Client: How does a small binder grip a surface where greasy side chains lie among charges and exposed backbone? My target is a CHAP domain-containing protein from an unclassified Snodgrassella.

The target sequence is MFDDSIPDGNLNPKRNLLQFHNGSPTKPQVDDIIVLGWSKYGHVAIISKVTDNDIEIVQQNPGPTASSRATFPLIYKDGLWKIDSFRVLGYLRKR

My starting minibinder is MNRIEAKRNKNGNIDMTLYRDDGTTATAIATKIGDKEYKPTFSEPLESFIAFSDFLIAEIIMGEDTATIEFDD

Backbone model:
């Protein structure tokens, strides 16, 4: 799903989506697919809100006691945008 | 190889079918419950089916009418 060898802003050919690593000079956007390395098969969600200081995601399978929505800090440092959460790989974007 | 096919149906829900290597299938229907938010209901809540359904739903939200993913156990 996410391929570490693809440079930021280049096409991931298996999914036909532009790919950005976490810590990219390109800011995450609403409607990007965030890719998380939390489980055996990975986890994805949709970015539903972006500010200068955080992002919100919408999850489709959060479990019976968890919220479908979560918010993570967004850090801009040295020209790079980092989503500050456990094992964020990056984000995928429609061309 | 297992395969999941997802498609948006006429009522706006997302229908998904898992085709397993052994020739068996499982199904899910994702019903819209909010902006960019769907709730899938699975015939069999397999870990792989749940995990890949998130990605397939996201691709259909991005404007695809269909989406497919293949995977090994």
């Amino acid at each position: 799903m996410f391929d570490d060898s693809i440079p930021d802003g280049n096409l991931n050919p298996k999914r036909n989506l532009l790919q950005f690593h976490n810590g990219s000079p390109t800011k995450p956007q609403v409607d990007d697919i965030i890719v998380l390395g939390w489980s055996k098969y990975g986890h994805v969600a949709i970015i539903s809100k972006v500010t200068d200081n955080d992002i919100e995601i919408v999850q489709q399978n959060p479990g019976p006691t968890a919220s479908s929505r979560a918010t993570f800090p967004l850090i801009y440092k040295d020209g790079l945008w980092k989503i500050d959460s456990f094992r964020v790989l990056g984000y995928l974007r429609k061309r | 190889m297992n395969r999941i096919e997802a498609k948006r149906n006429k009522n706006g829900n997302i229908d998904m079918t898992l085709y397993r290597d052994d020739g068996t299938t499982a199904t899910a229907i994702a019903t819209k419950i909010g902006d960019k938010e769907y709730k899938p209901t699975f015939s069999e809540p397999l870990e792989s089916f749940i995990a890949f359904s998130d990605f397939l739903i996201a691709e259909i939200i991005m404007g695809e009418d269909t989406a497919t993913i293949e995977f090994d156990d």

Consultant: It must cover the greasy parts while giving buried polar groups partners to replace water. Every structure and outcome here is computed, and none is measured. Each mutant alters the best binder so far, the incumbent, and is compared with it.

Client: How would you describe the predicted impact of M62→Q on binding?

Consultant: Positive, most likely, so it becomes the incumbent. In the binder's helix, methionine rests against target L17, I33, R93 and K94. Glutamine keeps the I33 and K94 packing and hydrogen-bonds to the backbone of target D31 and L92. Its amide probably satisfies polar groups that methionine can only cover.

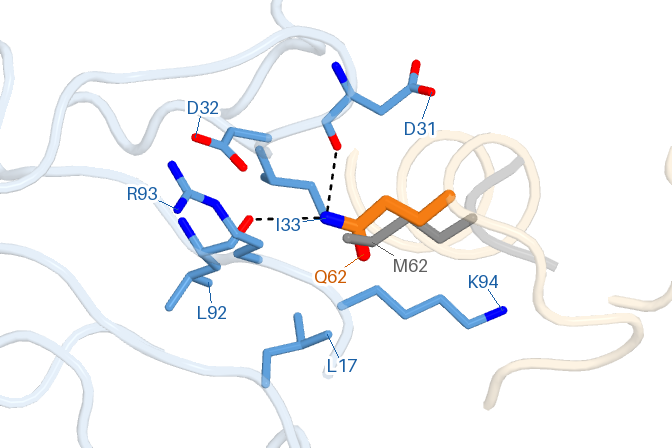
M62→Q near target D31, I33, L92 and K94, with the old side chain gray, the new one orange and target residues blue. Each close-up shows one of several predicted models, with close polar atoms joined by dashes; the text counts only contacts that most of the models share.

Client: Does E59→D make the modelled association less stable?

Consultant: Yes, much less stable. Both acids form a salt bridge with target R15, but binder F55 and Q62 now lose contact with target L92. The shorter aspartate may shift the helix to reach its partner.

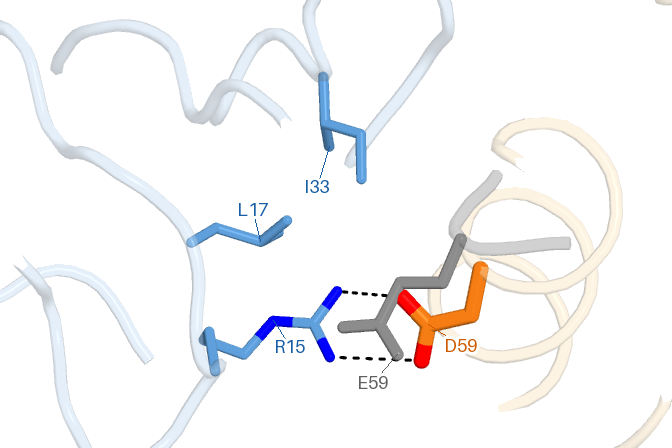
E59→D beside target R15, L17 and I33.

Client: Does K36→W give better predicted affinity than the incumbent has?

Consultant: No, poorer affinity. This loop lysine pairs with target D31 and touches S48. Tryptophan adds packing on target V30, I46 and V58 and hydrogen-bonds to D31, but that apparently cannot replace the charge pair.

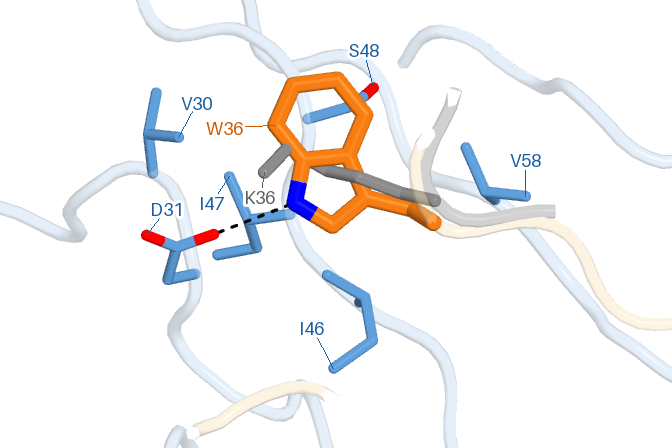
K36→W among target V30, D31, I46 and V58.

Client: True or false: F55→Y with I57→N strengthens predicted binding.

Consultant: False; it gets far weaker, and no reliable pose emerges. In the incumbent's helix, F55 nestles among target M1, R15, V44 and L92, while I57 lies against target Q60. Added polarity may be costly in these packed spots, though either substitution could be responsible.

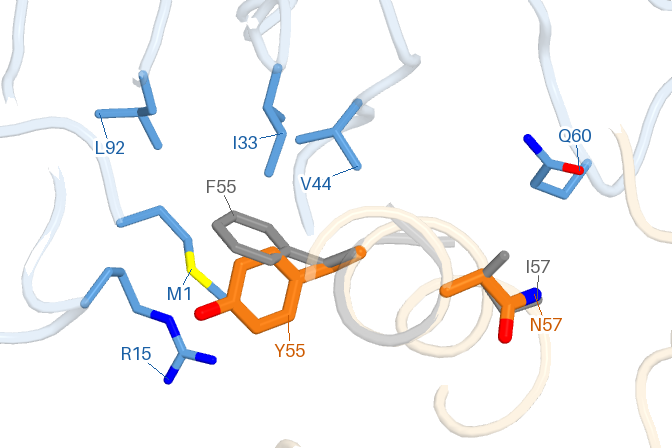
F55→Y and I57→N, overlaid on the earlier pose, near target M1, V44, Q60 and L92.

Client: Is the mutant with K36→V and Y38→S expected to bind more tightly?

Consultant: No, far less tightly, with no dependable placement on the target. Both original residues make backbone hydrogen bonds to target Q60. Valine forfeits the salt bridge to target D31, and serine may support the binder's strand less well than tyrosine, but their effects cannot be separated.

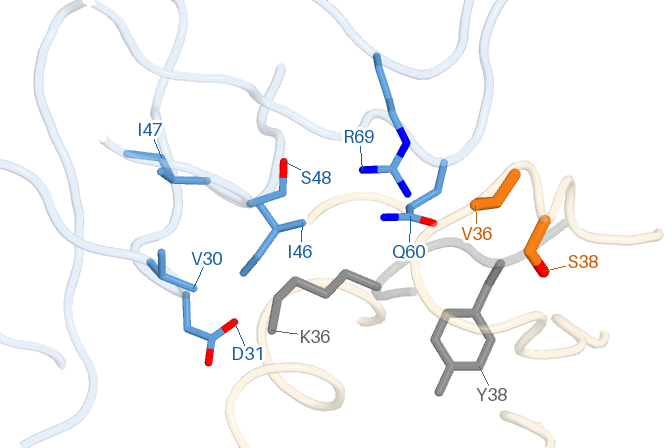
K36→V and Y38→S, overlaid on the earlier pose, near target D31, S48 and Q60.

Client: What is the computed impact of E37→Y together with I50→Y?

Consultant: Strongly negative, most likely. On the binder's strand, Y37 packs against target V58, Q60 and S68 but gives up glutamate's salt bridge to R69 and hydrogen bond to S68. Binder D35 also loses its backbone bond to R69. In the helix, Y50 keeps a backbone bond to target N61 but loses isoleucine's packing there. Either substitution could do the damage.

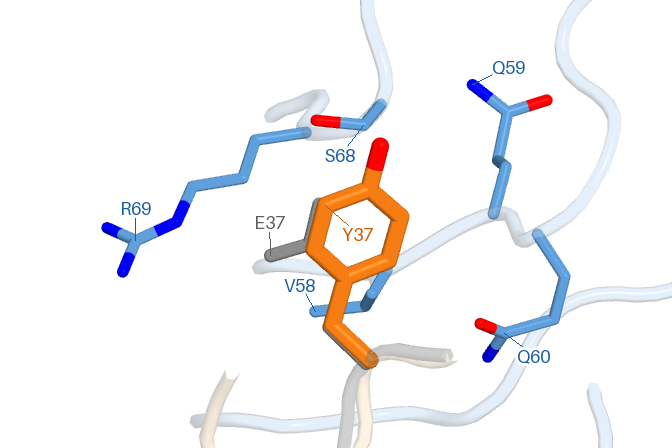
E37→Y beside target V58, Q60, S68 and R69.

Client: Does L56→M destabilize the modelled complex?

Consultant: No, stability is about the same, and the incumbent stays. Leucine and methionine alike only graze target R15 from the helix, so the interface has little to register.

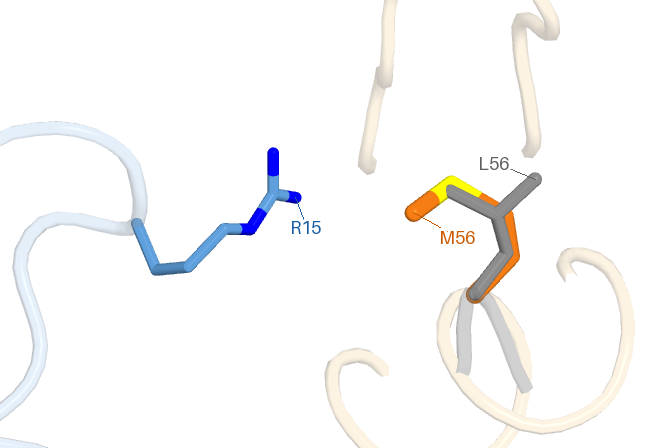
L56→M near target R15.

Client: Do D54→N and E64→D together improve predicted affinity?

Consultant: Yes, affinity is better, and both are carried forward. Helix position 54 trades its hydrogen bond and packing with target N61 for packing on Q60 and a bond to that residue's backbone, plausibly because asparagine can donate hydrogen bonds. In the loop, E64 hardly reaches target K94, whereas D64 forms a salt bridge with it. Neither substitution can be credited alone.

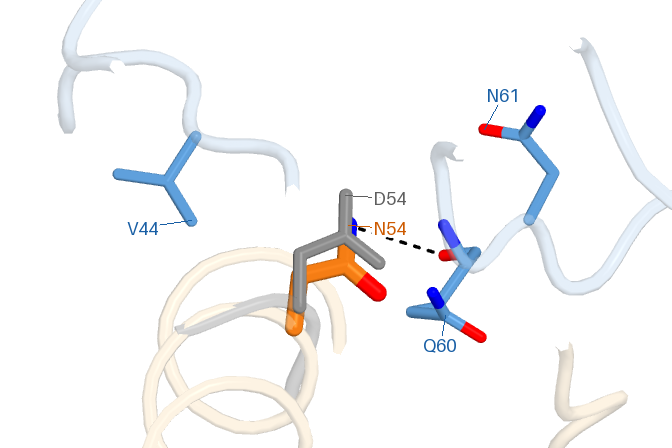
D54→N beside target V44, Q60 and N61.

Client: True or false: I50→E plus G63→A strengthens binding in the model.

Consultant: False; it weakens greatly, leaving no convincing pose. The incumbent's I50 rests on target P62, and its G63 skims target K94. A charge may suit the proline ring poorly, or the binder's loop may need glycine's flexibility.

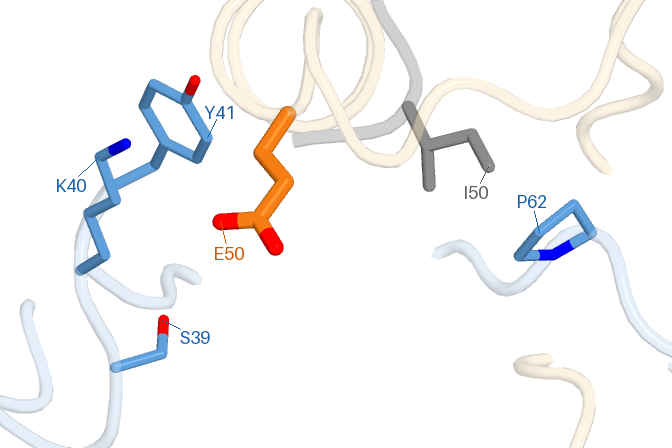
I50→E, overlaid on the earlier pose, near target K40, Y41 and P62.

Client: Should the I57→D mutant bind more tightly than the incumbent?

Consultant: No, it is predicted to bind far less tightly, and its position is uncertain. Isoleucine packs on target Q60, near hydrophobic strand residues, where a carboxylate would probably be costly to bury. That also fits the earlier mutant containing I57→N.

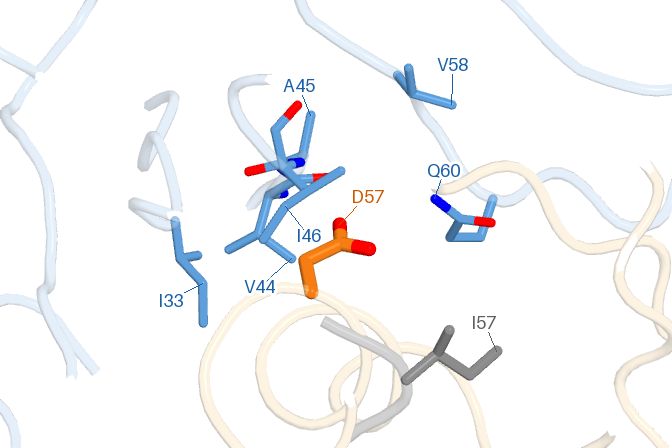
I57→D, overlaid on the earlier pose, near target V44, I46, V58 and Q60.

Client: How would you describe the predicted effect of F52→L with E59→D?

Consultant: Very negative, most likely. Leucine still touches target Y41, as phenylalanine does, and aspartate still pairs with target R15. However, position 59 loses target L17, binder F55 slips off target I33 and L92, and binder T68 loses its backbone bond to R15. E59→D alone already fares badly, so leucine's share is unknown.

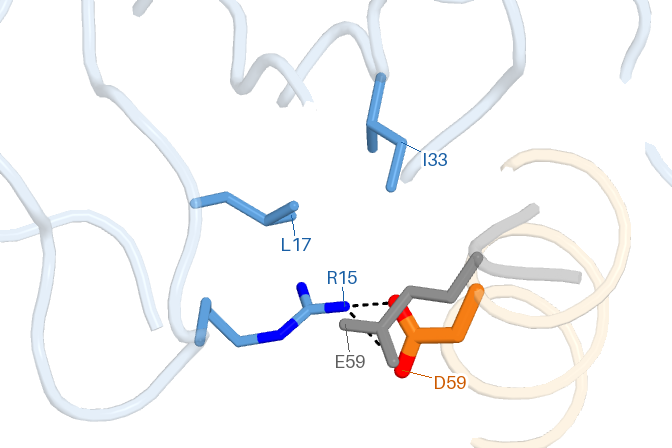
E59→D near target R15, L17 and I33.

Client: Does E59→Y make the computed association less stable?

Consultant: Yes, far less stable. Tyrosine preserves the packing on target L17 but loses the R15 salt bridge, and binder T68's bond to R15 goes too. Taken with aspartate, this suggests the position needs both charge and reach.

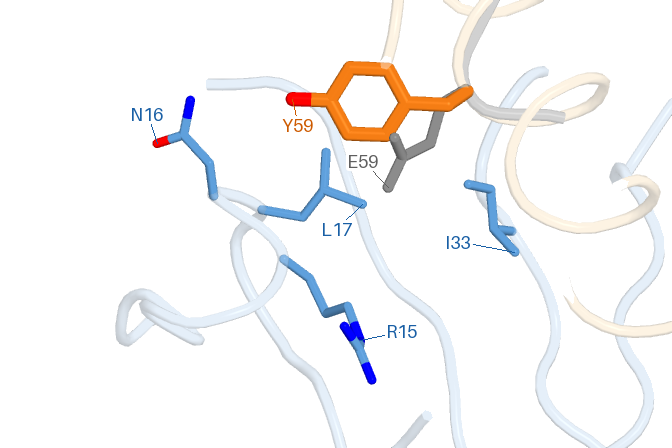
E59→Y among target R15, N16, L17 and I33.

Client: Does G63→H offer better predicted affinity?

Consultant: No, poorer affinity. Histidine packs on target K94, which glycine only brushes, and binder Q62 gains contacts too. Those gains don't explain the decline; the loop may simply prefer glycine's backbone freedom.

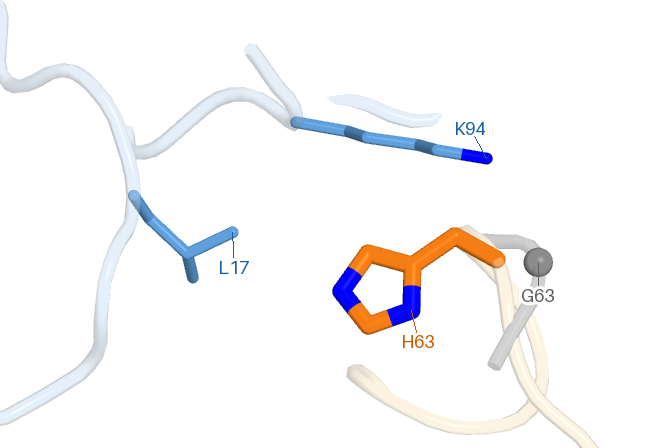
G63→H beside target L17 and K94.

Client: True or false: F42→Y strengthens modelled binding.

Consultant: True, binding improves, making this the incumbent. Either ring packs from the binder's strand onto target P62, and binder K39 now touches that proline too. The hydroxyl makes no evident bond to the target, so the benefit may be indirect.

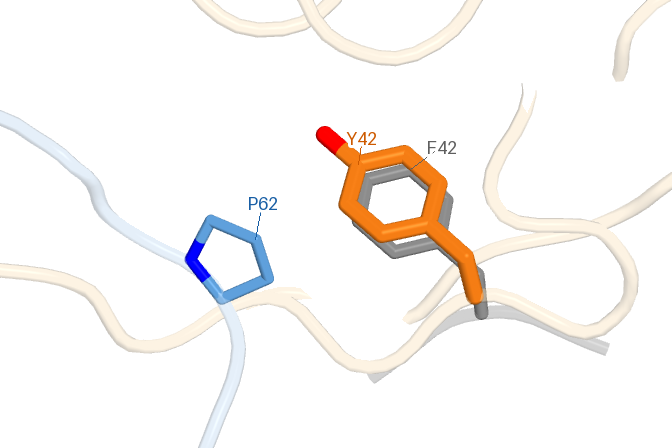
F42→Y beside target P62.

Client: Is the P40→R mutant predicted to bind more tightly?

Consultant: No, less tightly. This strand proline fits against target Q60, N61 and P62. Arginine hydrogen-bonds to the Q60 backbone but touches neither of the others, and binder K39 loses P62. A compact ring seems to suit this target loop better.

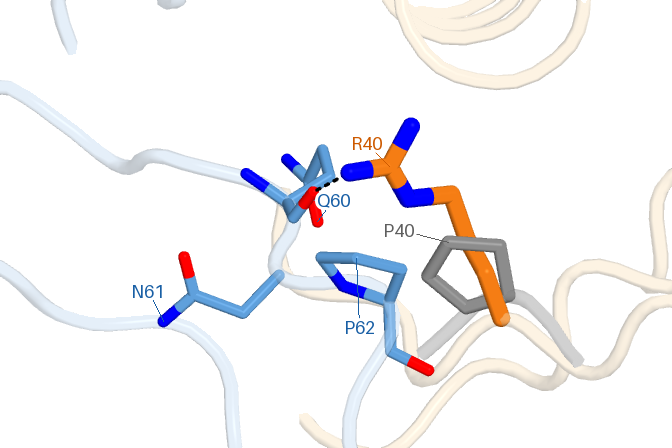
P40→R beside target Q60, N61 and P62.

Client: And the predicted impact of L56→F?

Consultant: Strongly negative, most likely. Phenylalanine presses on target R15, which leucine merely grazes, while binder K36, K39 and P40 lose packing on target I46, P62 and Q60, respectively. Since flexible methionine is tolerated, the rigid ring may be nudging the binder out of place.

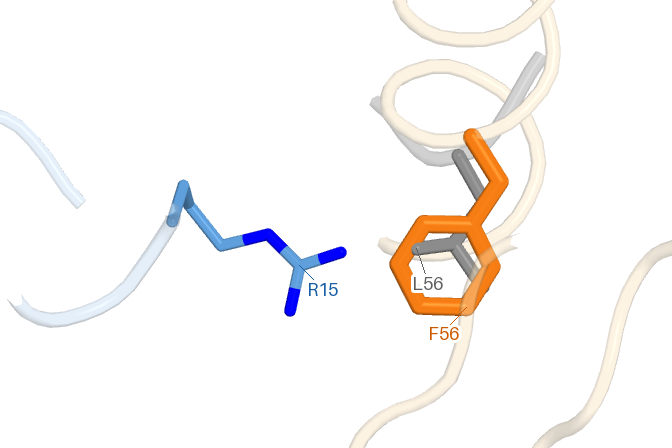
L56→F near target R15.

Client: Which design comes out best overall?

Consultant: The one carrying F42→Y, D54→N, M62→Q and E64→D. It has a confidently modelled interface and is predicted to bind far better than the start.

Its sequence is MNRIEAKRNKNGNIDMTLYRDDGTTATAIATKIGDKEYKPTYSEPLESFIAFSNFLIAEIIQGDDTATIEFDD

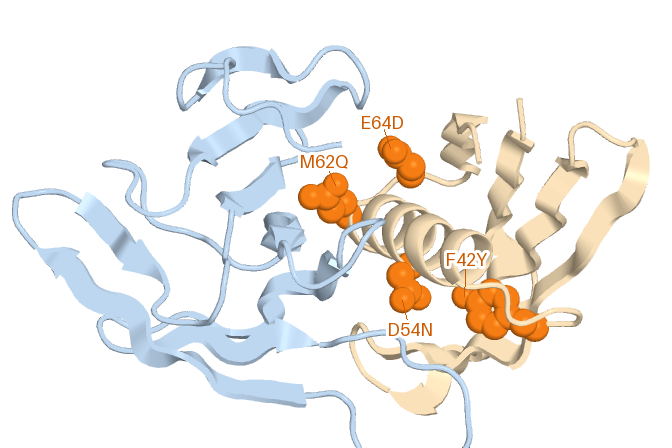
The final complex, with the target pale blue, the binder pale orange and side chains that differ from the start as orange spheres.

Client: So what does this target want from a binder?

Consultant: The predictions favor a hydrophobic helix face, with binder F55, A58 and I61 covering target I33, V44, I46 and L92, I57 against target Q60, and F52 against target Y41. Alongside, binder positions 35, 36 and 38 make backbone bonds to target R69 and Q60, while a compact P40 and an aromatic Y42 meet target P62.

Around that core they favor matched charges: binder K36 with target D31, E37 with R69, and full-length E59 with R15. An amide at 62 suits the exposed target backbone, and N54 with D64 is favored as a pair.

They argue against shortening or neutralizing binder E59, trading K36's charge for bulk, putting an acid at 57, arginine at 40 or histidine at 63, and crowding 56 with a ring. Extra contacts often fail to pay here when they cost a salt bridge or disturb the existing fit.